# Design review: a minibinder for the DUF4252 domain-containing protein

The target is the DUF4252 domain-containing protein.

Target sequence: MSIKLLFVSFLISTISFSQVSKSSGLYFAKEFSKDQALYKAKDYVMKHVIGIEEKLIKFDIDPLAAASSGELTSLVYGCDEKNLSGLILGFYGNRWNDAGVIYQAYAFKNLPKDKALEILSKLDRYIDDESKYLSADSDNNNIFFQYDDMTFLIYRDGSVKIRVFWNGFDSEWESTAFGRTKRRFERKIKN

Starting binder sequence: MRELVRLLAEISGLSEEQVREIIRYSRENYGGYPKDVAVRIIYRYLKKLGRKYGISPEQVMAMFIVWRQNYDELMDPASDNS

A model of the two together, with the target as the first chain:
Amino acid sequence: MSIKLLFVSFLISTISFSQVSKSSGLYFAKEFSKDQALYKAKDYVMKHVIGIEEKLIKFDIDPLAAASSGELTSLVYGCDEKNLSGLILGFYGNRWNDAGVIYQAYAFKNLPKDKALEILSKLDRYIDDESKYLSADSDNNNIFFQYDDMTFLIYRDGSVKIRVFWNGFDSEWESTAFGRTKRRFERKIKN
Amino acid sequence: MRELVRLLAEISGLSEEQVREIIRYSRENYGGYPKDVAVRIIYRYLKKLGRKYGISPEQVMAMFIVWRQNYDELMDPASDNS
């Protein structure tokens, strides 16, 4: 047995152990919808979107949806005093470093209101308008585009799937969770 | 390259010829995407092949890791002579 086969056996064992620990990745999505995950999102919005000031600043943040994969969550925030509102995408799970090693991480992406509305509308339009194209050759027919510092891949694998690439994350956003996100975000932002 | 083909064949139980065909197919159909995107699409392709040829999900994941770590060599036609 070659040294390379032993290395592959170790990788296969690590993958099997990671499948048991995969509950931790899926558990992140569940925990994100609980107090702990919401606290982390509030902390992000307060520190990196609104900013700390000397006076009292009121803001709100509400969860919208979680992907069943556990890899992506969505929330809406608002701060009337600063005229700020938008969509927060929470990325959880596997992240790749430059050496190609997988590790568990999380991070948040802020999409201000106008950008959030634009990207949600674009994704919805592509899913609706291009269903025949995606189905005609599900292996090779993909929709791929960049928006801001994110990349989106839309394809069919049984059902239509969205894959979001950002900050070393590669996260699935299935159409049901996307649909809930868009509907609930638009309702909340509409006032 | 010869070592990567041998490794992928060992992981999958496929012949080296079949592995080289998989590499050529991936280059032709997915090589135009940015690396992170292409590798995700290739993983989807490998999962489909796994169902077709009886390759376990664990073996498919091992192949995916090899592809991600060796993407530049696997996807460059100039590597075929090495």

Every structure and binding outcome described here is computed, and none is measured.

## Round 1: Y33F/I65K/R68Y

Binder loop residue Y33 hydrogen-bonds to target N142 and rests against target F144. On binder helix 4, I65 has no steady partner and R68 lies against target W96. Computed binding goes down sharply, so the starting design remains the baseline. The variant cannot be placed reliably on the target, and the loss cannot be assigned to any one swap.

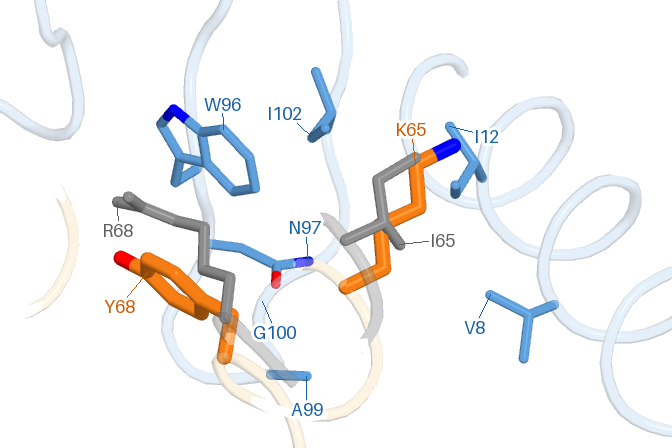
I65K and R68Y near target I12, W96, G100 and I102, with old side chains in gray, new ones in orange and target residues in blue. In every panel, a dashed line is a polar contact in that particular model; the discussion ignores those that don't recur across predictions.

## Round 2: R40F

R40, on binder helix 3, touches target R163 and F165 and forms a salt bridge with target D170, but its positive charge sits close to that of R163. The swap is predicted to boost binding, and R40F joins the baseline.

F40 gives up the salt bridge, keeps target R163 and F165, and adds target L153 and Y155. Binder Y33 also settles against target N142, and binder R44 gains a hydrogen bond to the backbone of target R156. The ring probably helps by covering a largely hydrophobic patch of strands while removing the charge repulsion.

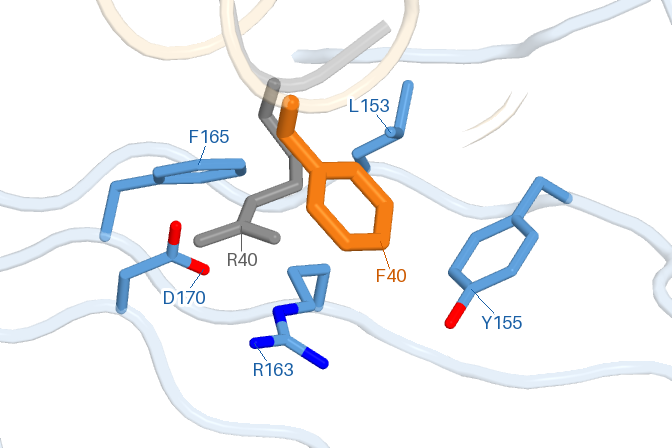
R40F with target L153, Y155, R163, F165 and D170.

## Round 3: V39L

V39 sits on binder helix 3 and makes no lasting contact with the target. The larger side chain is predicted to be tolerated, with no real gain, and the baseline keeps valine. L39 finds no partner either, which may explain the neutral result. The binder does shift, bringing its M61 against target V20 and taking its I65 off target I15.

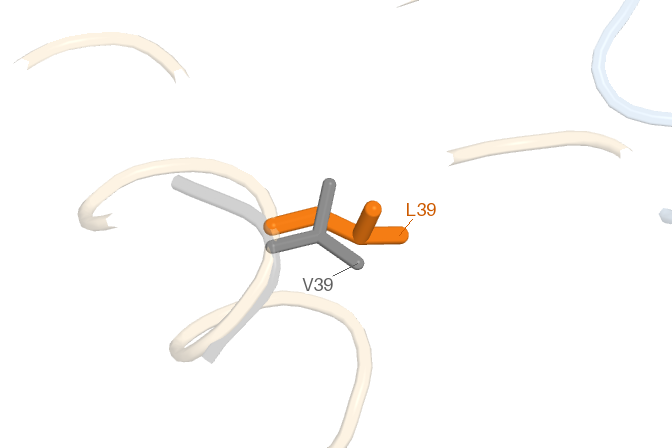
V39L, with no target residue near enough to be drawn.

## Round 4: Y33H/R44I/K48Y

Binder Y33 engages target N142 and F144. On helix 3, R44 hydrogen-bonds to the target backbone at S138 and R156 and lies along target Y155, while K48 pairs with target D139. This variant comes out far behind in the prediction and is dropped. No dependable bound arrangement emerges. Disturbing several polar anchors at once is a plausible cause, although their shares cannot be separated here.

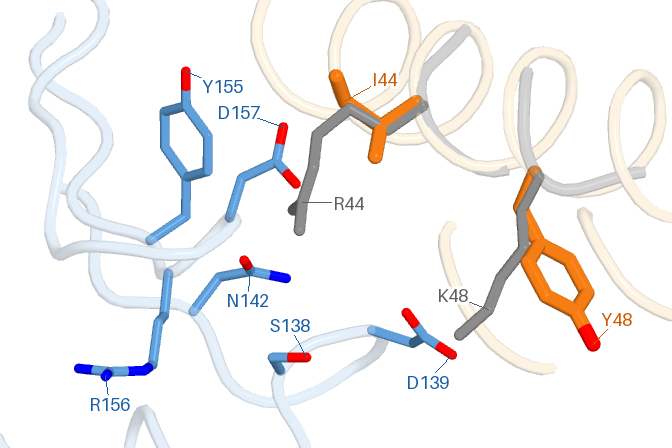
R44I and K48Y, overlaid on the baseline's pose, near target S138, D139, Y155 and R156.

## Round 5: P34H

P34, in the binder loop before helix 3, sits against target F144. This single swap is predicted to be severely damaging, so proline stays. H34 only grazes target F144 and Q146, and the binder moves. Proline likely provides both a compact nonpolar surface for the target ring and a restrained loop shape, neither of which histidine reproduces.

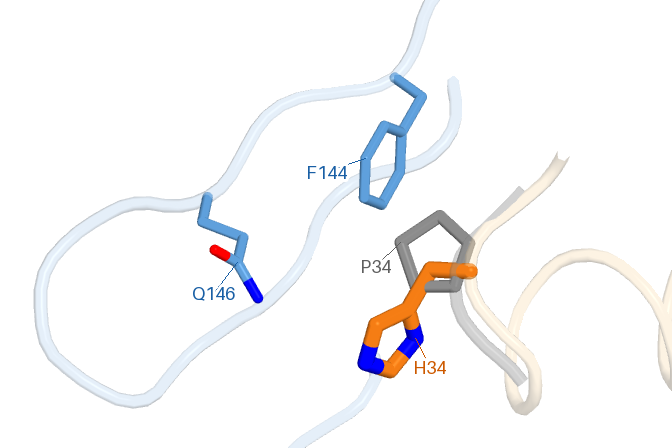
P34H beside target F144 and Q146.

## Round 6: R44I

Binder R44, with its hydrogen bonds to the backbone of target S138 and R156 and its contact with target Y155, now changes alone. Computed binding goes down, and the baseline is unchanged.

I44 merely brushes target D157. The binder repositions, so that its N29 hydrogen-bonds to target N140 and its K47 pairs with target D157, while its Y33 stops packing against target N142. These new links apparently cannot replace a long side chain that donates hydrogen bonds to the target backbone.

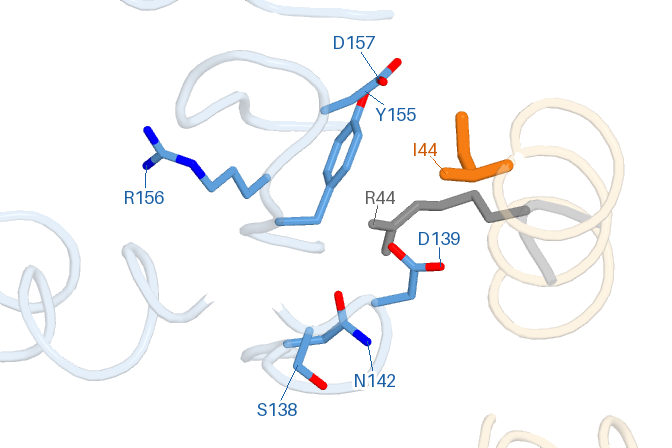
R44I among target S138, N142, Y155, R156 and D157.

## Round 7: Y33H/P34F/R68L

Binder Y33 and P34 both cover target F144, and Y33 also bonds to target N142. In the current baseline, binder R68 touches target W96 and G100 and forms a salt bridge with target D170. The combination is expected to hurt badly and is not kept. The modelled placement is too uncertain to yield contacts. The altered loop is a reasonable suspect given round 5, but neither loop swap is tested alone.

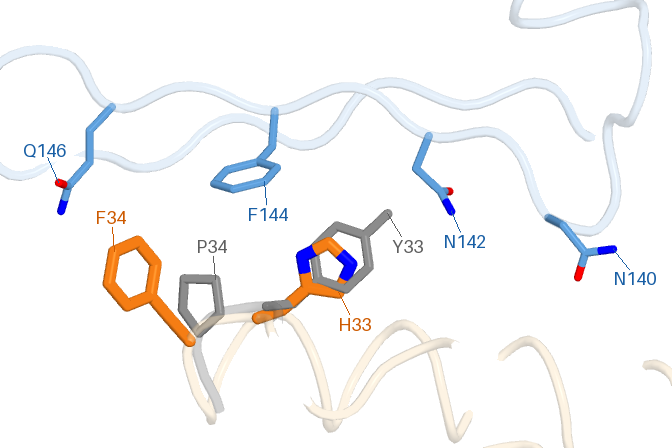
Y33H and P34F near target N140, N142, F144 and Q146.

## Round 8: R68L

This round isolates the helix 4 swap, replacing the binder arginine that reaches target W96, G100 and D170. It is predicted to diminish binding, and R68 is retained. L68 holds no steady contact. Elsewhere, binder V37 gains target F144 and binder Y33 loses its packing against target N142. Leucine probably lacks the reach for this site, as well as the charge. The drop is smaller than in round 7, suggesting that the loop swaps add damage there.

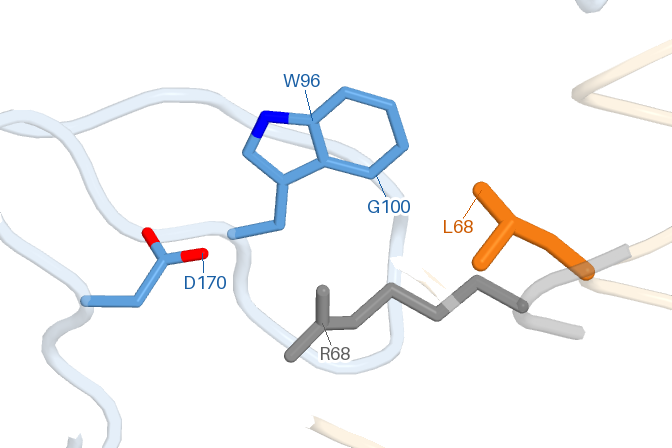
R68L with target W96, G100 and D170.

## Round 9: E10Q/F64R/N81D

E10, on binder helix 1, forms a salt bridge with target K4. F64, on helix 4, rests on target W96, and N81, on helix 5, has no steady partner. Computed binding goes up by a large margin, and all three swaps enter the baseline alongside R40F.

R64 still lies against target W96 and adds a salt bridge to target D170, despite approaching the like charge of target R163. Binder M61 also comes onto W96, while Q10 and D81 make no lasting target contact. The contacts point to F64R, perhaps because it supplies a polar group beside D170 without giving up the tryptophan, but the gain can only be credited to the set.

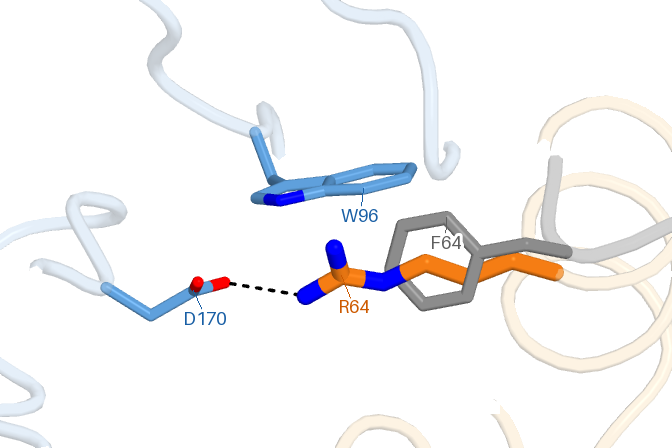
F64R beside target W96 and D170.

## Round 10: K48Y/A62R/R68A

Binder K48 pairs with target D139. On helix 4, A62 lightly touches target V8 and I12, and R68 covers target W96 and G100. The variant comes out behind in the prediction and is set aside. Neither Y48 nor R62 holds a target contact, and A68 keeps only W96. Losing the salt bridge and shortening residue 68 are both plausible costs, the latter in line with round 8.

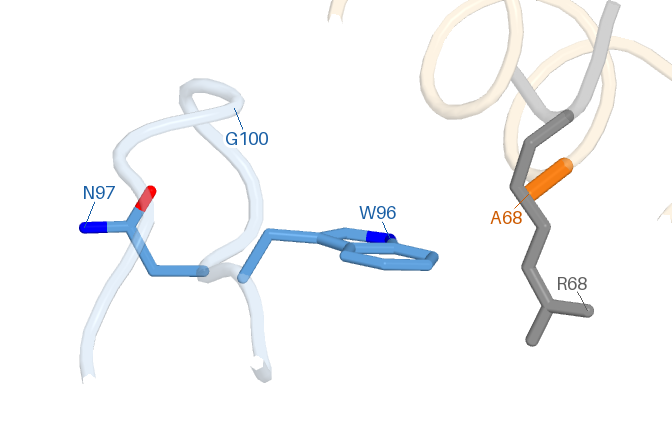
R68A near target W96, N97 and G100.

## Round 11: N29H/Y33D/Q69F

N29, on binder helix 2, skims target N140. Binder Y33 holds target N142 and F144, and Q69, on helix 4, sits against target G100. Together the swaps are predicted to be highly damaging, leaving the baseline as it is.

H29 hydrogen-bonds to target N140 and packs against it, and F69 covers target A99 and G100. Binder Y30, V37 and I41 also gain contacts, with the target's D139 backbone, F144 and N142 respectively. D33, however, keeps only F144. Trading an aromatic ring and its hydrogen bond for a charge beside a nonpolar surface may outweigh all those additions, though Y33D is not isolated.

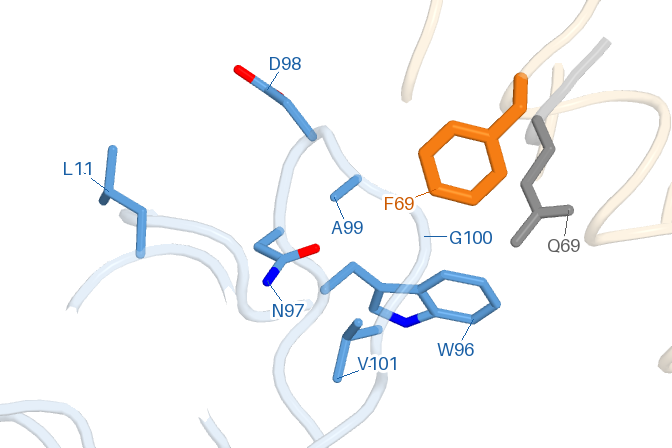
Q69F near target L11, W96, A99, G100 and V101.

## Round 12: L7D/E58I/Q69F

L7, on binder helix 1, packs against target V8. On helix 4, E58 just reaches target S16 and Q69 meets target G100. These swaps are expected to hurt, and none is carried forward. D7 and I58 have no steady partners, F69 touches target A99 instead of G100, and binder M61 leaves target W96. Lost hydrophobic packing is a likely contributor, since aspartate is a poor substitute for leucine next to a valine.

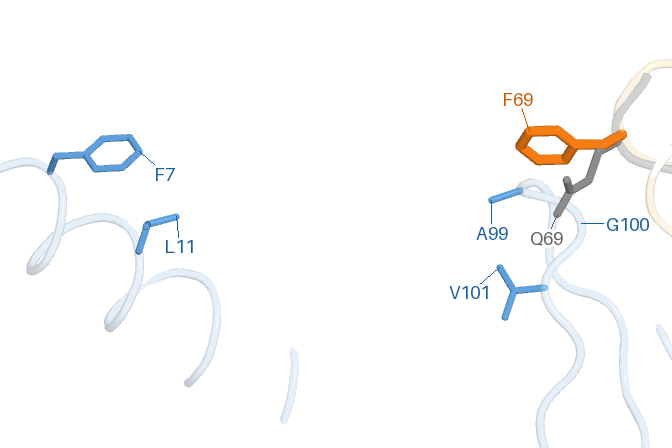
Q69F with target F7, L11, A99, G100 and V101.

## Round 13: Y30Q

Y30, on binder helix 2, hydrogen-bonds to target N140. Computed binding stays about level, and the baseline keeps tyrosine. Q30 loses the bond, while binder V37 gains target F144 and binder R44 bonds to target N142. The link to N140 appears to be either minor or readily compensated.

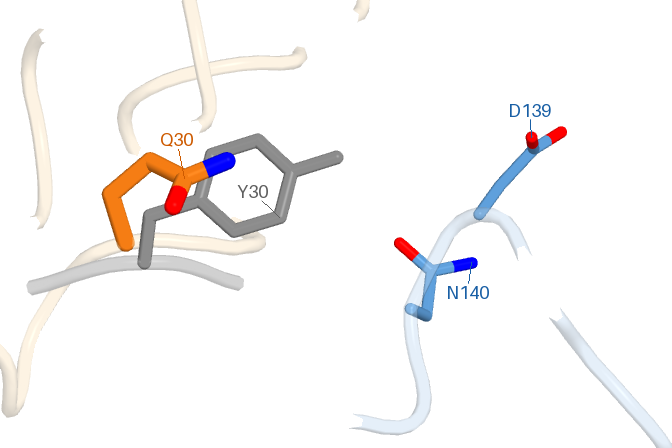
Y30Q beside target D139 and N140.

## Round 14: S26A/R64H/E73A

Binder S26, on helix 2, and E73, on helix 4, have no steady target partners, whereas R64 touches target W96 and pairs with target D170 near target R163. The set is predicted to be tolerated, but brings no advantage and is not adopted.

Neither alanine engages the target. H64 keeps W96 and sheds both the salt bridge and the like-charge encounter. As the binder shifts, its M61 leaves W96 and its R68 takes over D170. Arginine is thus not essential at position 64, possibly because a neighbour can supply the charge.

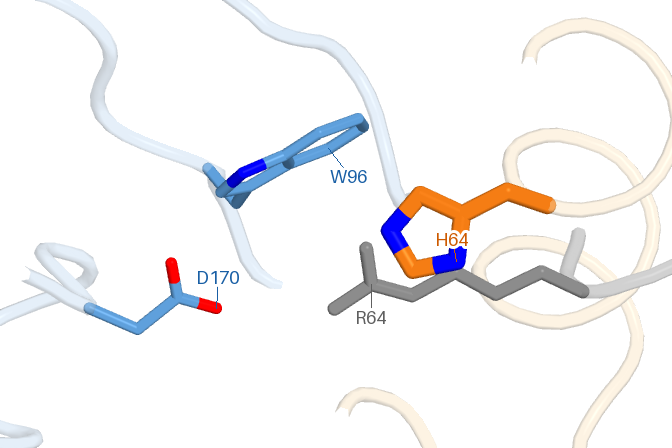
R64H next to target W96 and D170.

## Round 15: N29Q/D36P/F40H

Binder N29 grazes target N140. On helix 3, D36 touches target F165, and F40 spans target L153, Y155, R163 and F165. The prediction puts this variant behind the baseline, which stands.

Q29 and P36 keep their predecessors' contacts, but H40 loses L153 and Y155. The binder moves, and its R44 trades the backbone of target R156 for a bond to target N142. A smaller, more polar ring probably covers the patch less well, although proline may also disturb helix 3.

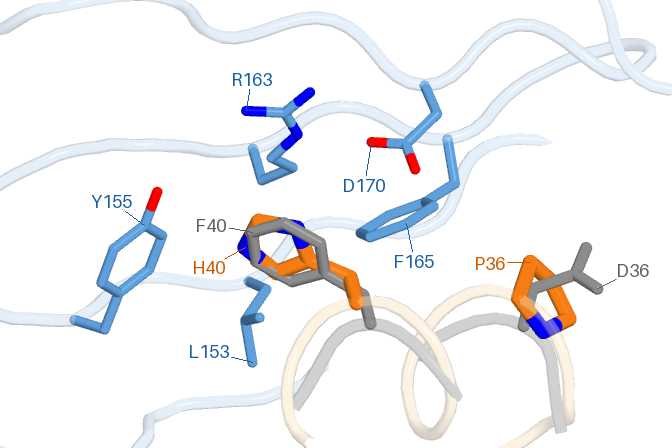
F40H and D36P with target L153, Y155, R163, F165 and D170.

## Round 16: F40I/R44K/A62G

Binder F40 covers the target strands around L153 and Y155, R44 bonds to the target backbone at S138 and R156, and A62 skims target V8 and I12. The swaps are predicted to diminish binding and are left out.

I40 keeps target L153, R163 and F165 and adds target D170, but loses Y155. K44 preserves arginine's contacts and adds target N142 and D157, while G62 has no steady partner. Binder I41 reaches target N142, binder K47 pairs with target D157, and binder Y30 loses target N140. These contacts do not clearly explain the decline. The missing ring at position 40 or a helix loosened by glycine could contribute.

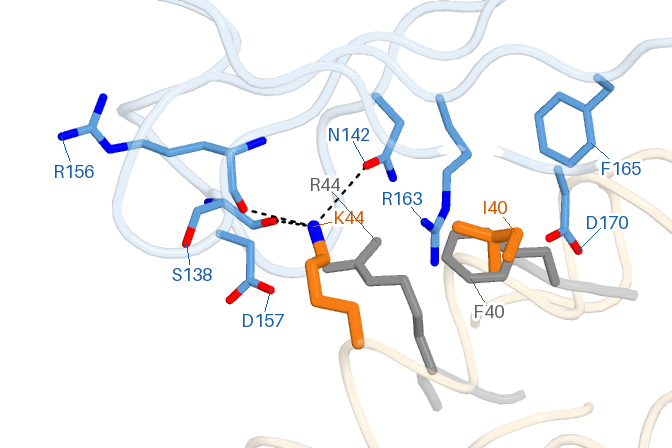
R44K and F40I near target S138, N142, R156, D157, R163 and F165.

## The resulting design

The best design overall is the round 9 baseline, E10Q/R40F/F64R/N81D. It comes out far ahead of the start in the prediction, with a confidently modelled interface.

Final binder sequence: MRELVRLLAQISGLSEEQVREIIRYSRENYGGYPKDVAVFIIYRYLKKLGRKYGISPEQVMAMRIVWRQNYDELMDPASDDS

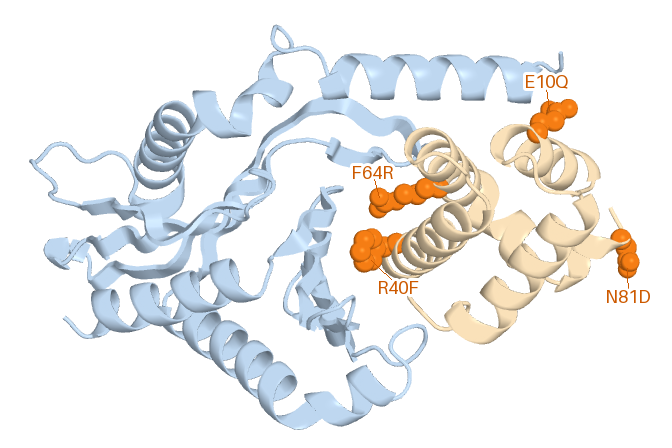
The whole final complex, with the target in pale blue, the binder in pale orange and side chains that differ from the start as orange spheres.

## What this target wants from a binder

The predictions favor hydrophobic cover for the target strands around L153, Y155 and F165, supplied by binder V37, F40 and I41. Phenylalanine is the best residue tried at position 40, where it outperforms arginine beside target R163. In the binder loop, they favor proline at 34 against target F144 and probably tyrosine at 33, which also bonds to target N142. Every variant lacking Y33 falls far behind, though each carries other swaps.

Around that core, the predictions favor long, positively charged binder side chains: a hydrogen-bond donor at 44 for the target backbone, arginine at 68 along target W96 and G100 and, less certainly, lysine at 48 for target D139. The leading variants also keep binder residue 64 against target W96 and offer target D170 an arginine from position 64 or 68.

Binder positions 30 and 39 tolerate the swaps tried. The changes to avoid are bulky replacements for P34, shorter aliphatic residues at 44 or 68, and extra peripheral contacts gained at the expense of the loop's hold on target N142 and F144.